Side-Chain Recognition Between a Nanobody and a Bacterial Acyltransferase

The target was an acyltransferase from Sphingobacteriaceae, possibly a single domain of the enzyme. The binder was a 123-residue nanobody, numbered sequentially along its chain and not by an antibody convention. All structures and effects described here were predicted by modelling, and none was checked by experiment.

Target sequence: MANWLVKKIKNQFLKLQRKADAVKLKKFKATLKHCGEGTSIQLPVKFEGPEYISLGKNVSVNAFIHMWGHGGITIGDDCLIASHVSITSVTHDASAKLYRNTVIEKPVIIGNNVWIGSHAVILPGITIGDNAIVGAGAVVTKNVPPNAVVAGVPAKIIRSLN

Starting nanobody: QVQLVESGGGLVQAGGSLRLSCTASGRTSGVYLMAWFRQAPGKERDRVSAINFSDGSIWYHDSVKGRFTISRDNAKNTVYLQMNSLKPEDTAVYYCAARSLLDGNPYKIKEYWGQGTQVTVSS

Structure prediction before any mutation:
Amino acid sequence: MANWLVKKIKNQFLKLQRKADAVKLKKFKATLKHCGEGTSIQLPVKFEGPEYISLGKNVSVNAFIHMWGHGGITIGDDCLIASHVSITSVTHDASAKLYRNTVIEKPVIIGNNVWIGSHAVILPGITIGDNAIVGAGAVVTKNVPPNAVVAGVPAKIIRSLN
Amino acid sequence: QVQLVESGGGLVQAGGSLRLSCTASGRTSGVYLMAWFRQAPGKERDRVSAINFSDGSIWYHDSVKGRFTISRDNAKNTVYLQMNSLKPEDTAVYYCAARSLLDGNPYKIKEYWGQGTQVTVSS
């Protein structure tokens, strides 16, 4: 009796938690400029300026991703974005007297079928071409051509998938 | 807090020109970008042009390139939009927007909006 009651209460709690999570996710997706059909987002994530962030169809966004969207972030269809990826479309003027008094906006454009490994950093103004792979922990400081695999700090092309 | 006041809207015939003004007041020291948006009936609000005060960069929507010019008067905290060769499809409410750094935090950006000014281009 007691074990059955404990199981029943636990099951009801899990149902309520799933419903709350689904509402939270739907509300979060509605803050984005665009969120294509089939796109999954594993909360928590932190998106600044989400009204300037567009996600295509069937994008997988893993937990603990941080995006700064005010300069524009566009991610195409069928992308895999692993956990702890940082994507920023804003930076500061390195020649300014006080960096904190400046904001420079540079859009980030990521194509279709891009795989970005865990802990990668995508800097402002970067374009990543279709089918590219960004290795885990990479810091992308230059555009990545389509079908390229890049890795390291700073990221370098280590092979072509062509 | 930043207040934005637009002026210069009106009715104009196709091929004509208008100059919009937007003056920022209040706590303007953190403002790093000012922009013009427009919203036609039944459509979403679209960005028309922007000027970034940090690096001087200027952006135009493709539909207005070569016809519209954004400029800034730092002494007056004022941004202008010179609209030449106006077309009926430019008819919209035009809004001024400003982006400001909040309390010196480079990752906390706030947007302020004006009330809008109507531009109507008759054929």

The site consisted mostly of loops. In the starting complex, the target's Asn101 to Glu105 segment met all three of the nanobody's complementarity-determining regions (CDRs), while CDR3 also reached the target's Glu51, Tyr52, Trp68 and His70. Each design carried substitutions in the template, meaning the best nanobody so far, and was compared with it.

1. L33F+R99L+Y107E had a strongly negative predicted effect. In the template, CDR3 Arg99 formed a salt bridge with the target's Glu105 and hydrogen bonds to its Tyr52 and His70 backbone, none of which a leucine side chain can supply. The nanobody's Tyr107 had rested against target Trp68, and its Leu33 had grazed Glu105. The variant could not be placed reliably, and the substitutions' separate effects remained unknown.

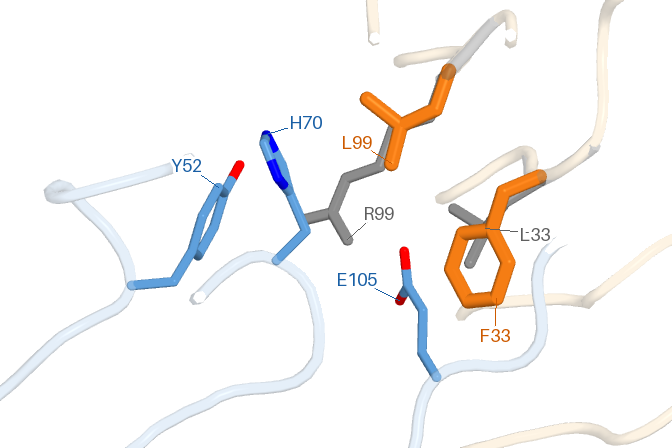
R99L and L33F, overlaid on the template pose near target Tyr52, His70 and Glu105, with old side chains gray, new ones orange and target residues blue. The close-ups each come from a single predicted structure, whose polar contacts are dashed; only those that persist from model to model count as bonds in the text.

2. For Y32L+D55T, the predicted effect was sharply negative, with no dependable binding mode. CDR1 Tyr32 had lain against the target's Val103 and hydrogen-bonded to its Glu105, while CDR2 Asp55 touched target Ile104. Leucine lacks the hydroxyl and threonine the charge; either loss may have mattered.

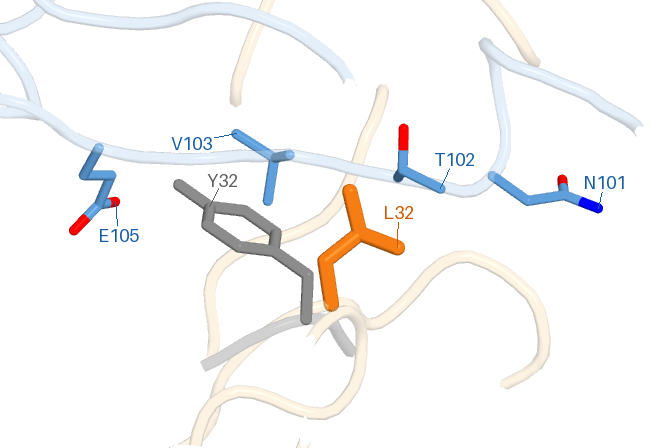
Y32L beside target Val103 and Glu105.

3. Y32N+S54D also gave a large negative effect in the prediction. CDR2 Ser54 had touched the target's Thr102 and hydrogen-bonded to its Val103 backbone. Aspartate cannot donate a hydrogen bond as serine does, and asparagine lacks the reach of Tyr32. No convincing complex emerged to distinguish these explanations.

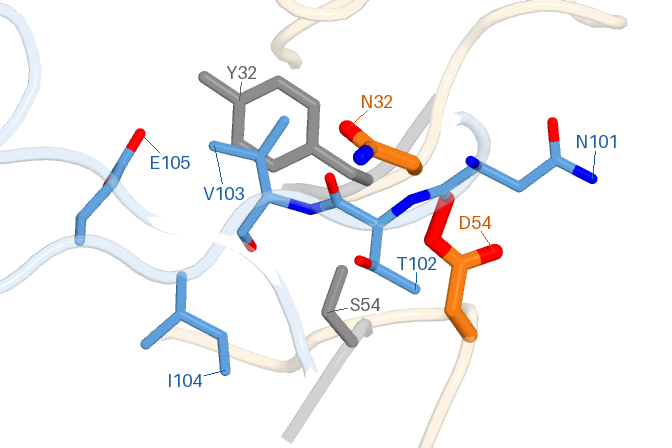
S54D and Y32N along the target's Asn101 to Glu105 segment.

4. The predicted effect of D55S+R99A+E111R was heavily negative, and the pose became uncertain. CDR3 Glu111 had hydrogen-bonded to target Tyr52 but sat near the like charge of target Glu51, so arginine might have seemed complementary. Any such benefit was probably outweighed by losing the nanobody's Arg99 network or its Asp55.

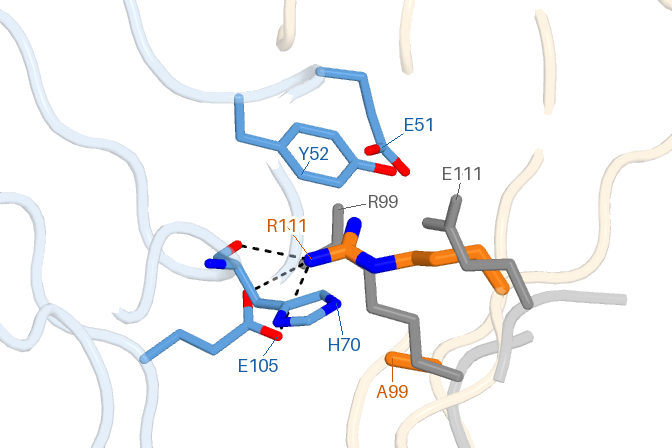
E111R and R99A near target Glu51, Tyr52, His70 and Glu105.

5. With L33Y+R99F+I109T, the predicted effect was markedly negative and no trustworthy pose was found. Phenylalanine kept bulk at nanobody position 99 but offered no charge to the target's Glu105. Leu33 was enlarged at the same time, and CDR3 Ile109, which had leaned on target His70, became smaller and more polar.

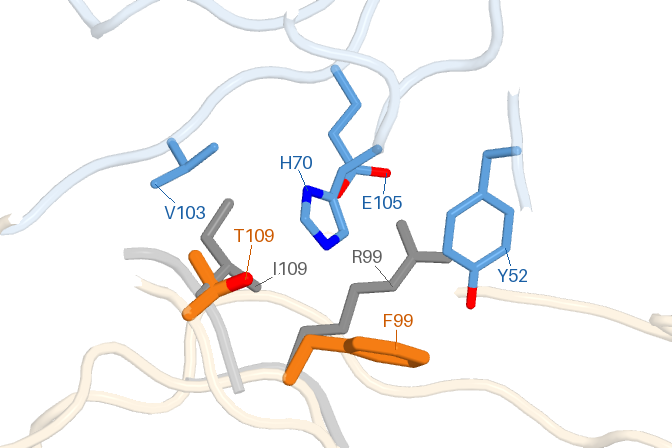
R99F and I109T, overlaid on the template pose near target Tyr52, His70 and Glu105.

6. Y32M+N52L produced a strongly negative predicted effect. The nanobody's Tyr32 and Asn52 had hydrogen-bonded to the target's Glu105 and Val103 backbone, respectively. Nonpolar replacements plausibly left those groups without partners, although the complex was too uncertain to confirm this.

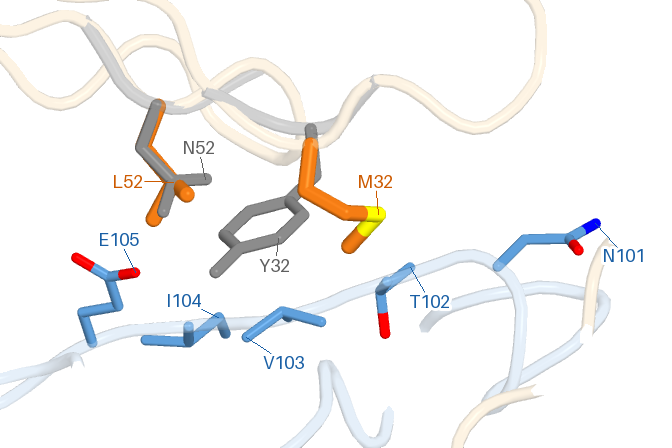
Y32M and N52L, overlaid on the template pose beside target Val103 and Glu105.

7. Y32R+E111T had a positive predicted effect and became the template. Arg32 gave up the tyrosine's bond to target Glu105, instead hydrogen-bonding to the target's Asn101 backbone while still touching Val103. Thr111 only brushed target Tyr52, but removed the like charge near Glu51. The nanobody shifted: its Asn52 and Ser54 released the Val103 backbone, its Leu33 settled against Glu105, and framework Phe37 and Arg45 engaged target Tyr52 and Lys33, respectively. Neither substitution could be credited alone.

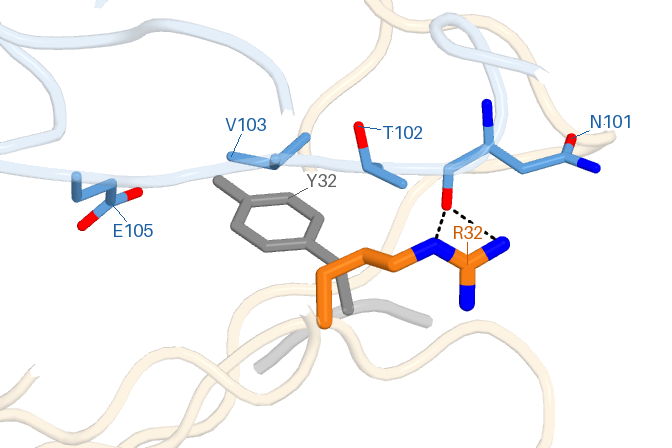
Y32R beside target Asn101, Val103 and Glu105.

8. D55M alone was strongly negative in its predicted effect. The nanobody's Asp55 had touched target Ile104, whereas methionine lay against target Asp93. Although Ile104 is hydrophobic, a longer nonpolar neighbor apparently suited this position less well than a short carboxylate.

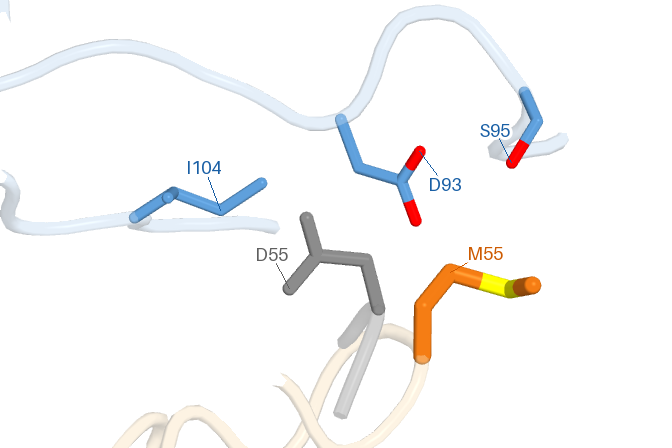
D55M near target Asp93, Ser95 and Ile104.

9. A large negative effect was predicted for R32A+R99F+I109V, which yielded no reliable complex. The nanobody's side-chain hydrogen bond to the target's Asn101 backbone and its Arg99 salt bridge to Glu105 were both forfeited, and the residue facing target His70 was shortened.

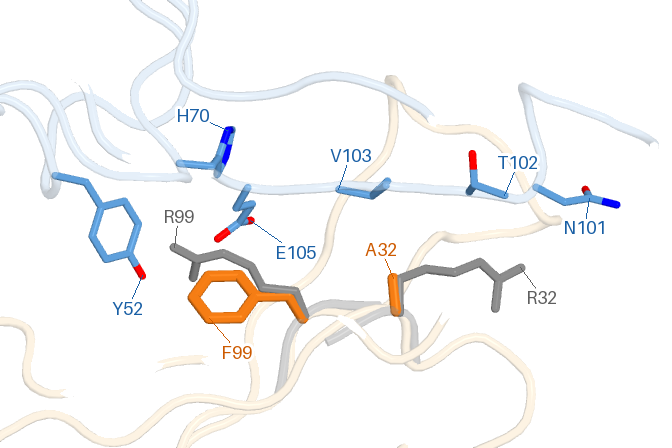
R99F and R32A, overlaid on the template pose near target Tyr52, His70, Asn101 and Glu105.

10. R32H+L33K+S57Q had a decidedly negative predicted effect and left the binding mode unresolved. Histidine may have been too short to reach the target's Asn101 backbone as Arg32 had. Lysine replaced the leucine lying against target Glu105, while CDR2 Ser57 had only skimmed target Ile104 and Lys106.

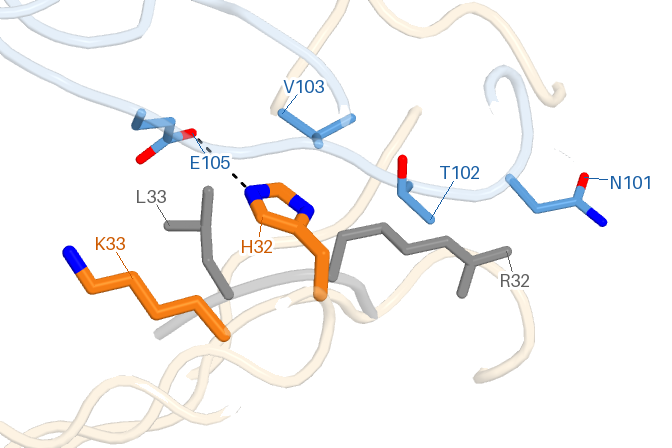
R32H and L33K beside target Asn101, Val103 and Glu105.

11. For N52R+Y107K, the prediction showed a severe negative effect, without a credible pose. In the shifted template, the nanobody's Asn52 touched target Ile104 and hydrogen-bonded to the Glu105 backbone, a close approach that arginine might crowd. Lysine also removed the aromatic ring facing target Trp68.

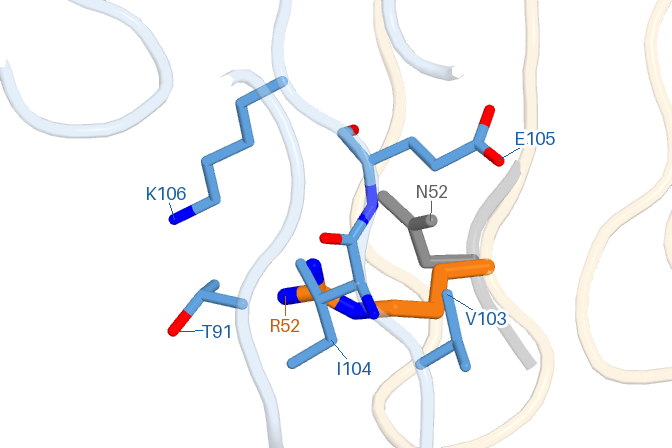
N52R, overlaid on the template pose near target Ile104, Glu105 and Lys106.

12. The single substitution L33R had a strongly negative predicted effect. CDR1 Leu33 lay against the target's Glu105, so a new salt bridge might have been expected, yet the variant had no dependable pose. That glutamate was already paired with the nanobody's Arg99, and the adjoining space may have suited leucine's size and neutrality better.

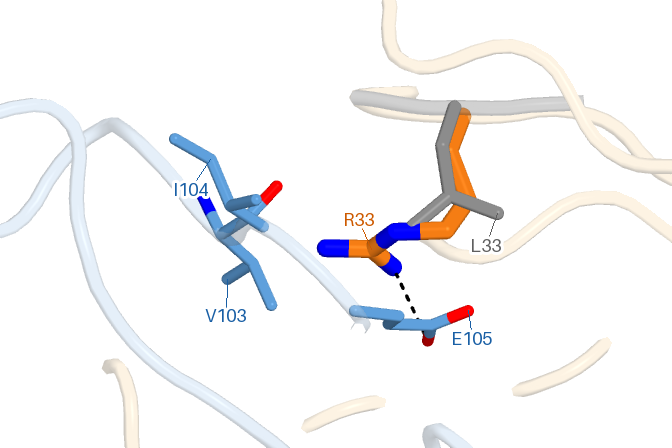
L33R beside target Val103, Ile104 and Glu105.

13. L101M gave a positive predicted effect and was carried forward. CDR3 Leu101 had touched target Val103, and methionine extended that contact to target Asn101. Its flexible, unbranched chain probably followed the surface more closely. The nanobody's Arg99 also gained a hydrogen bond to target His70, while its Ile109 moved from His70 to Val103.

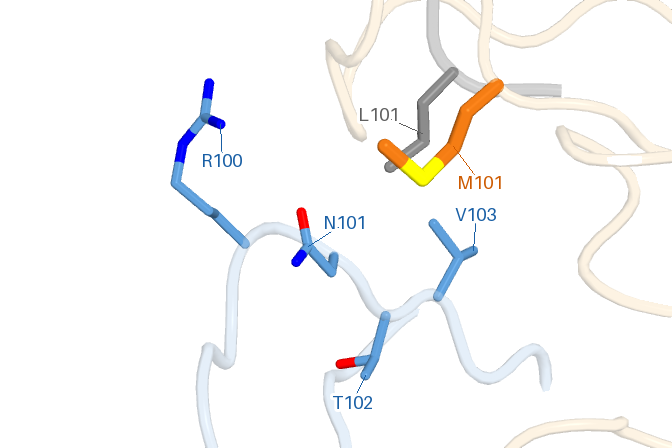
L101M along target Arg100, Asn101, Thr102 and Val103.

14. The predicted effect of L33S+I109V was substantially negative. Serine scarcely reached target Glu105, and valine touched target His70 instead of Val103. Framework Arg47 lost its salt bridge to Glu105, and Arg99 lost hydrogen bonds to target Tyr52 and His70, suggesting that the smaller side chains gave this polar network less support.

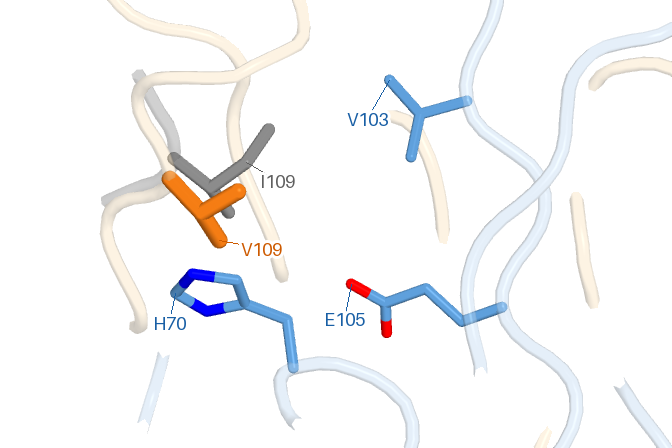
I109V near target His70, Val103 and Glu105.

15. P106K+Y107T+T111W was predicted to have a large negative effect, and no firm pose was obtained. In CDR3, Pro106 had rested against target His92 and Arg100, Tyr107 against Trp68, and Thr111 had come to hydrogen-bond with Tyr52. A lysine near the target's arginine, the lost ring or the bulky tryptophan could each have contributed.

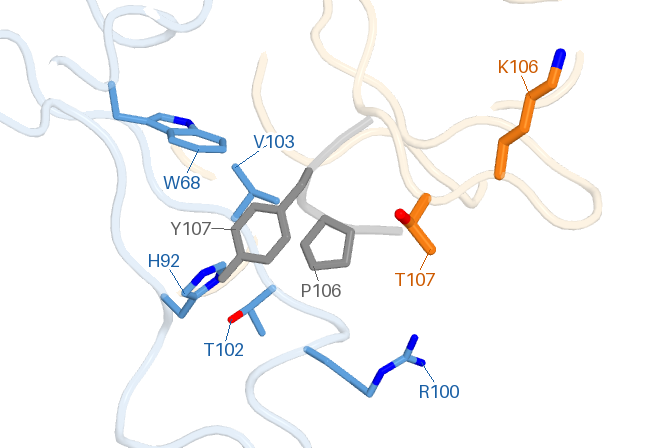
P106K and Y107T, overlaid on the template pose near target Trp68, His92 and Arg100.

16. With R32Y+S100A+I109Y, the predicted effect was positive, and this design became the template. The restored Tyr32 exchanged arginine's bond to the target's Asn101 backbone for one to Glu105. Tyr109 left target Val103 to spread across Gly49, Tyr52 and His70 and hydrogen-bond with Glu51. Nanobody position 100 made no lasting contact before or after. Met101 additionally reached target Thr102, while Arg99 lost its recently acquired bond to His70. The broad Tyr109 contact was a plausible contributor, but was never isolated.

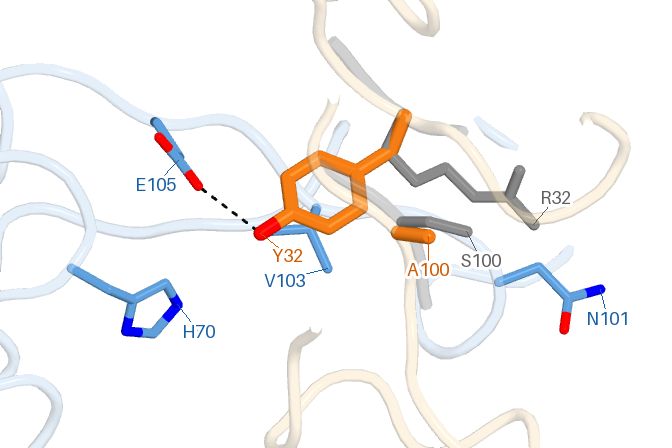
R32Y and S100A near target His70, Asn101, Val103 and Glu105.

17. D55N, despite preserving shape, had a strongly negative predicted effect. Asparagine still touched target Ile104, and Tyr109 gained contact with target Trp68 and Val103. However, framework Glu44 lost the target's Lys33 and His34, and Arg47 lost its bond to the His70 backbone. The local contacts did not explain this, though every replacement tried for Asp55 had removed its charge.

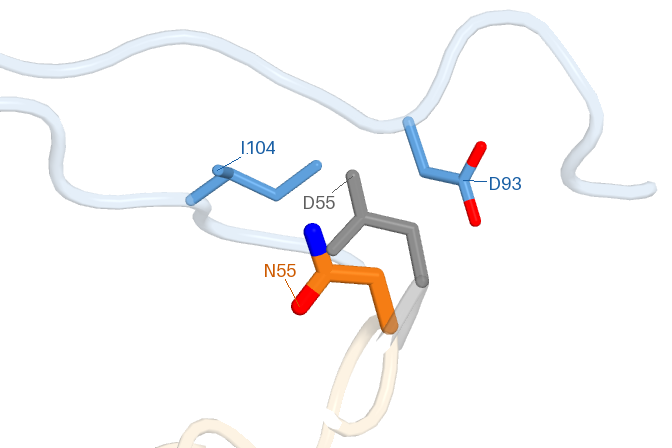
D55N near target Asp93 and Ile104.

18. R99G produced a large negative predicted effect, leaving no reliable complex. Glycine removed the side chain that had linked the target's Tyr52, His70 and Glu105, and may also have loosened CDR3. The result was consistent with every earlier design that replaced Arg99.

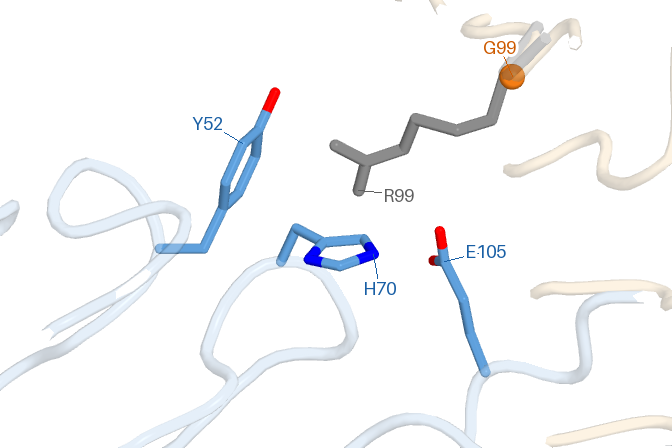
R99G, overlaid on the template pose near target Tyr52, His70 and Glu105.

Design 16 was the best overall, with a confidently modelled interface and a far better predicted standing than the starting nanobody. Its net substitutions were S100A+L101M+I109Y+E111T.

Final nanobody: QVQLVESGGGLVQAGGSLRLSCTASGRTSGVYLMAWFRQAPGKERDRVSAINFSDGSIWYHDSVKGRFTISRDNAKNTVYLQMNSLKPEDTAVYYCAARAMLDGNPYKYKTYWGQGTQVTVSS

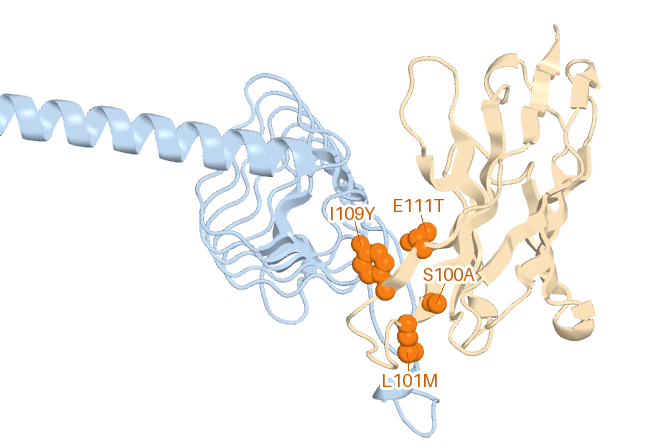
The final complex, with the target pale blue, the nanobody pale orange and the side chains that differ from the start as orange spheres.

The predictions favored a binder organized around the target's Glu105, with Arg99 and framework Arg47 supplying salt bridges, Tyr32 a hydrogen bond and Leu33 a nonpolar contact. Arginine also served at nanobody position 32, suggesting a preference for a long hydrogen-bond donor. Along the target's Asn101 to Glu105 segment, they favored flexible Met101 and short, polar Asn52, Ser54 and Asp55. The best design covered target Trp68 and His92 with Pro106 and Tyr107, and met the Glu51, Tyr52 and His70 patch with aromatic Tyr109 and small, neutral Thr111, although these residues were only varied in combinations. The clearest changes to avoid were removing Arg99, replacing Asp55 even with its amide, and putting arginine in place of Leu33.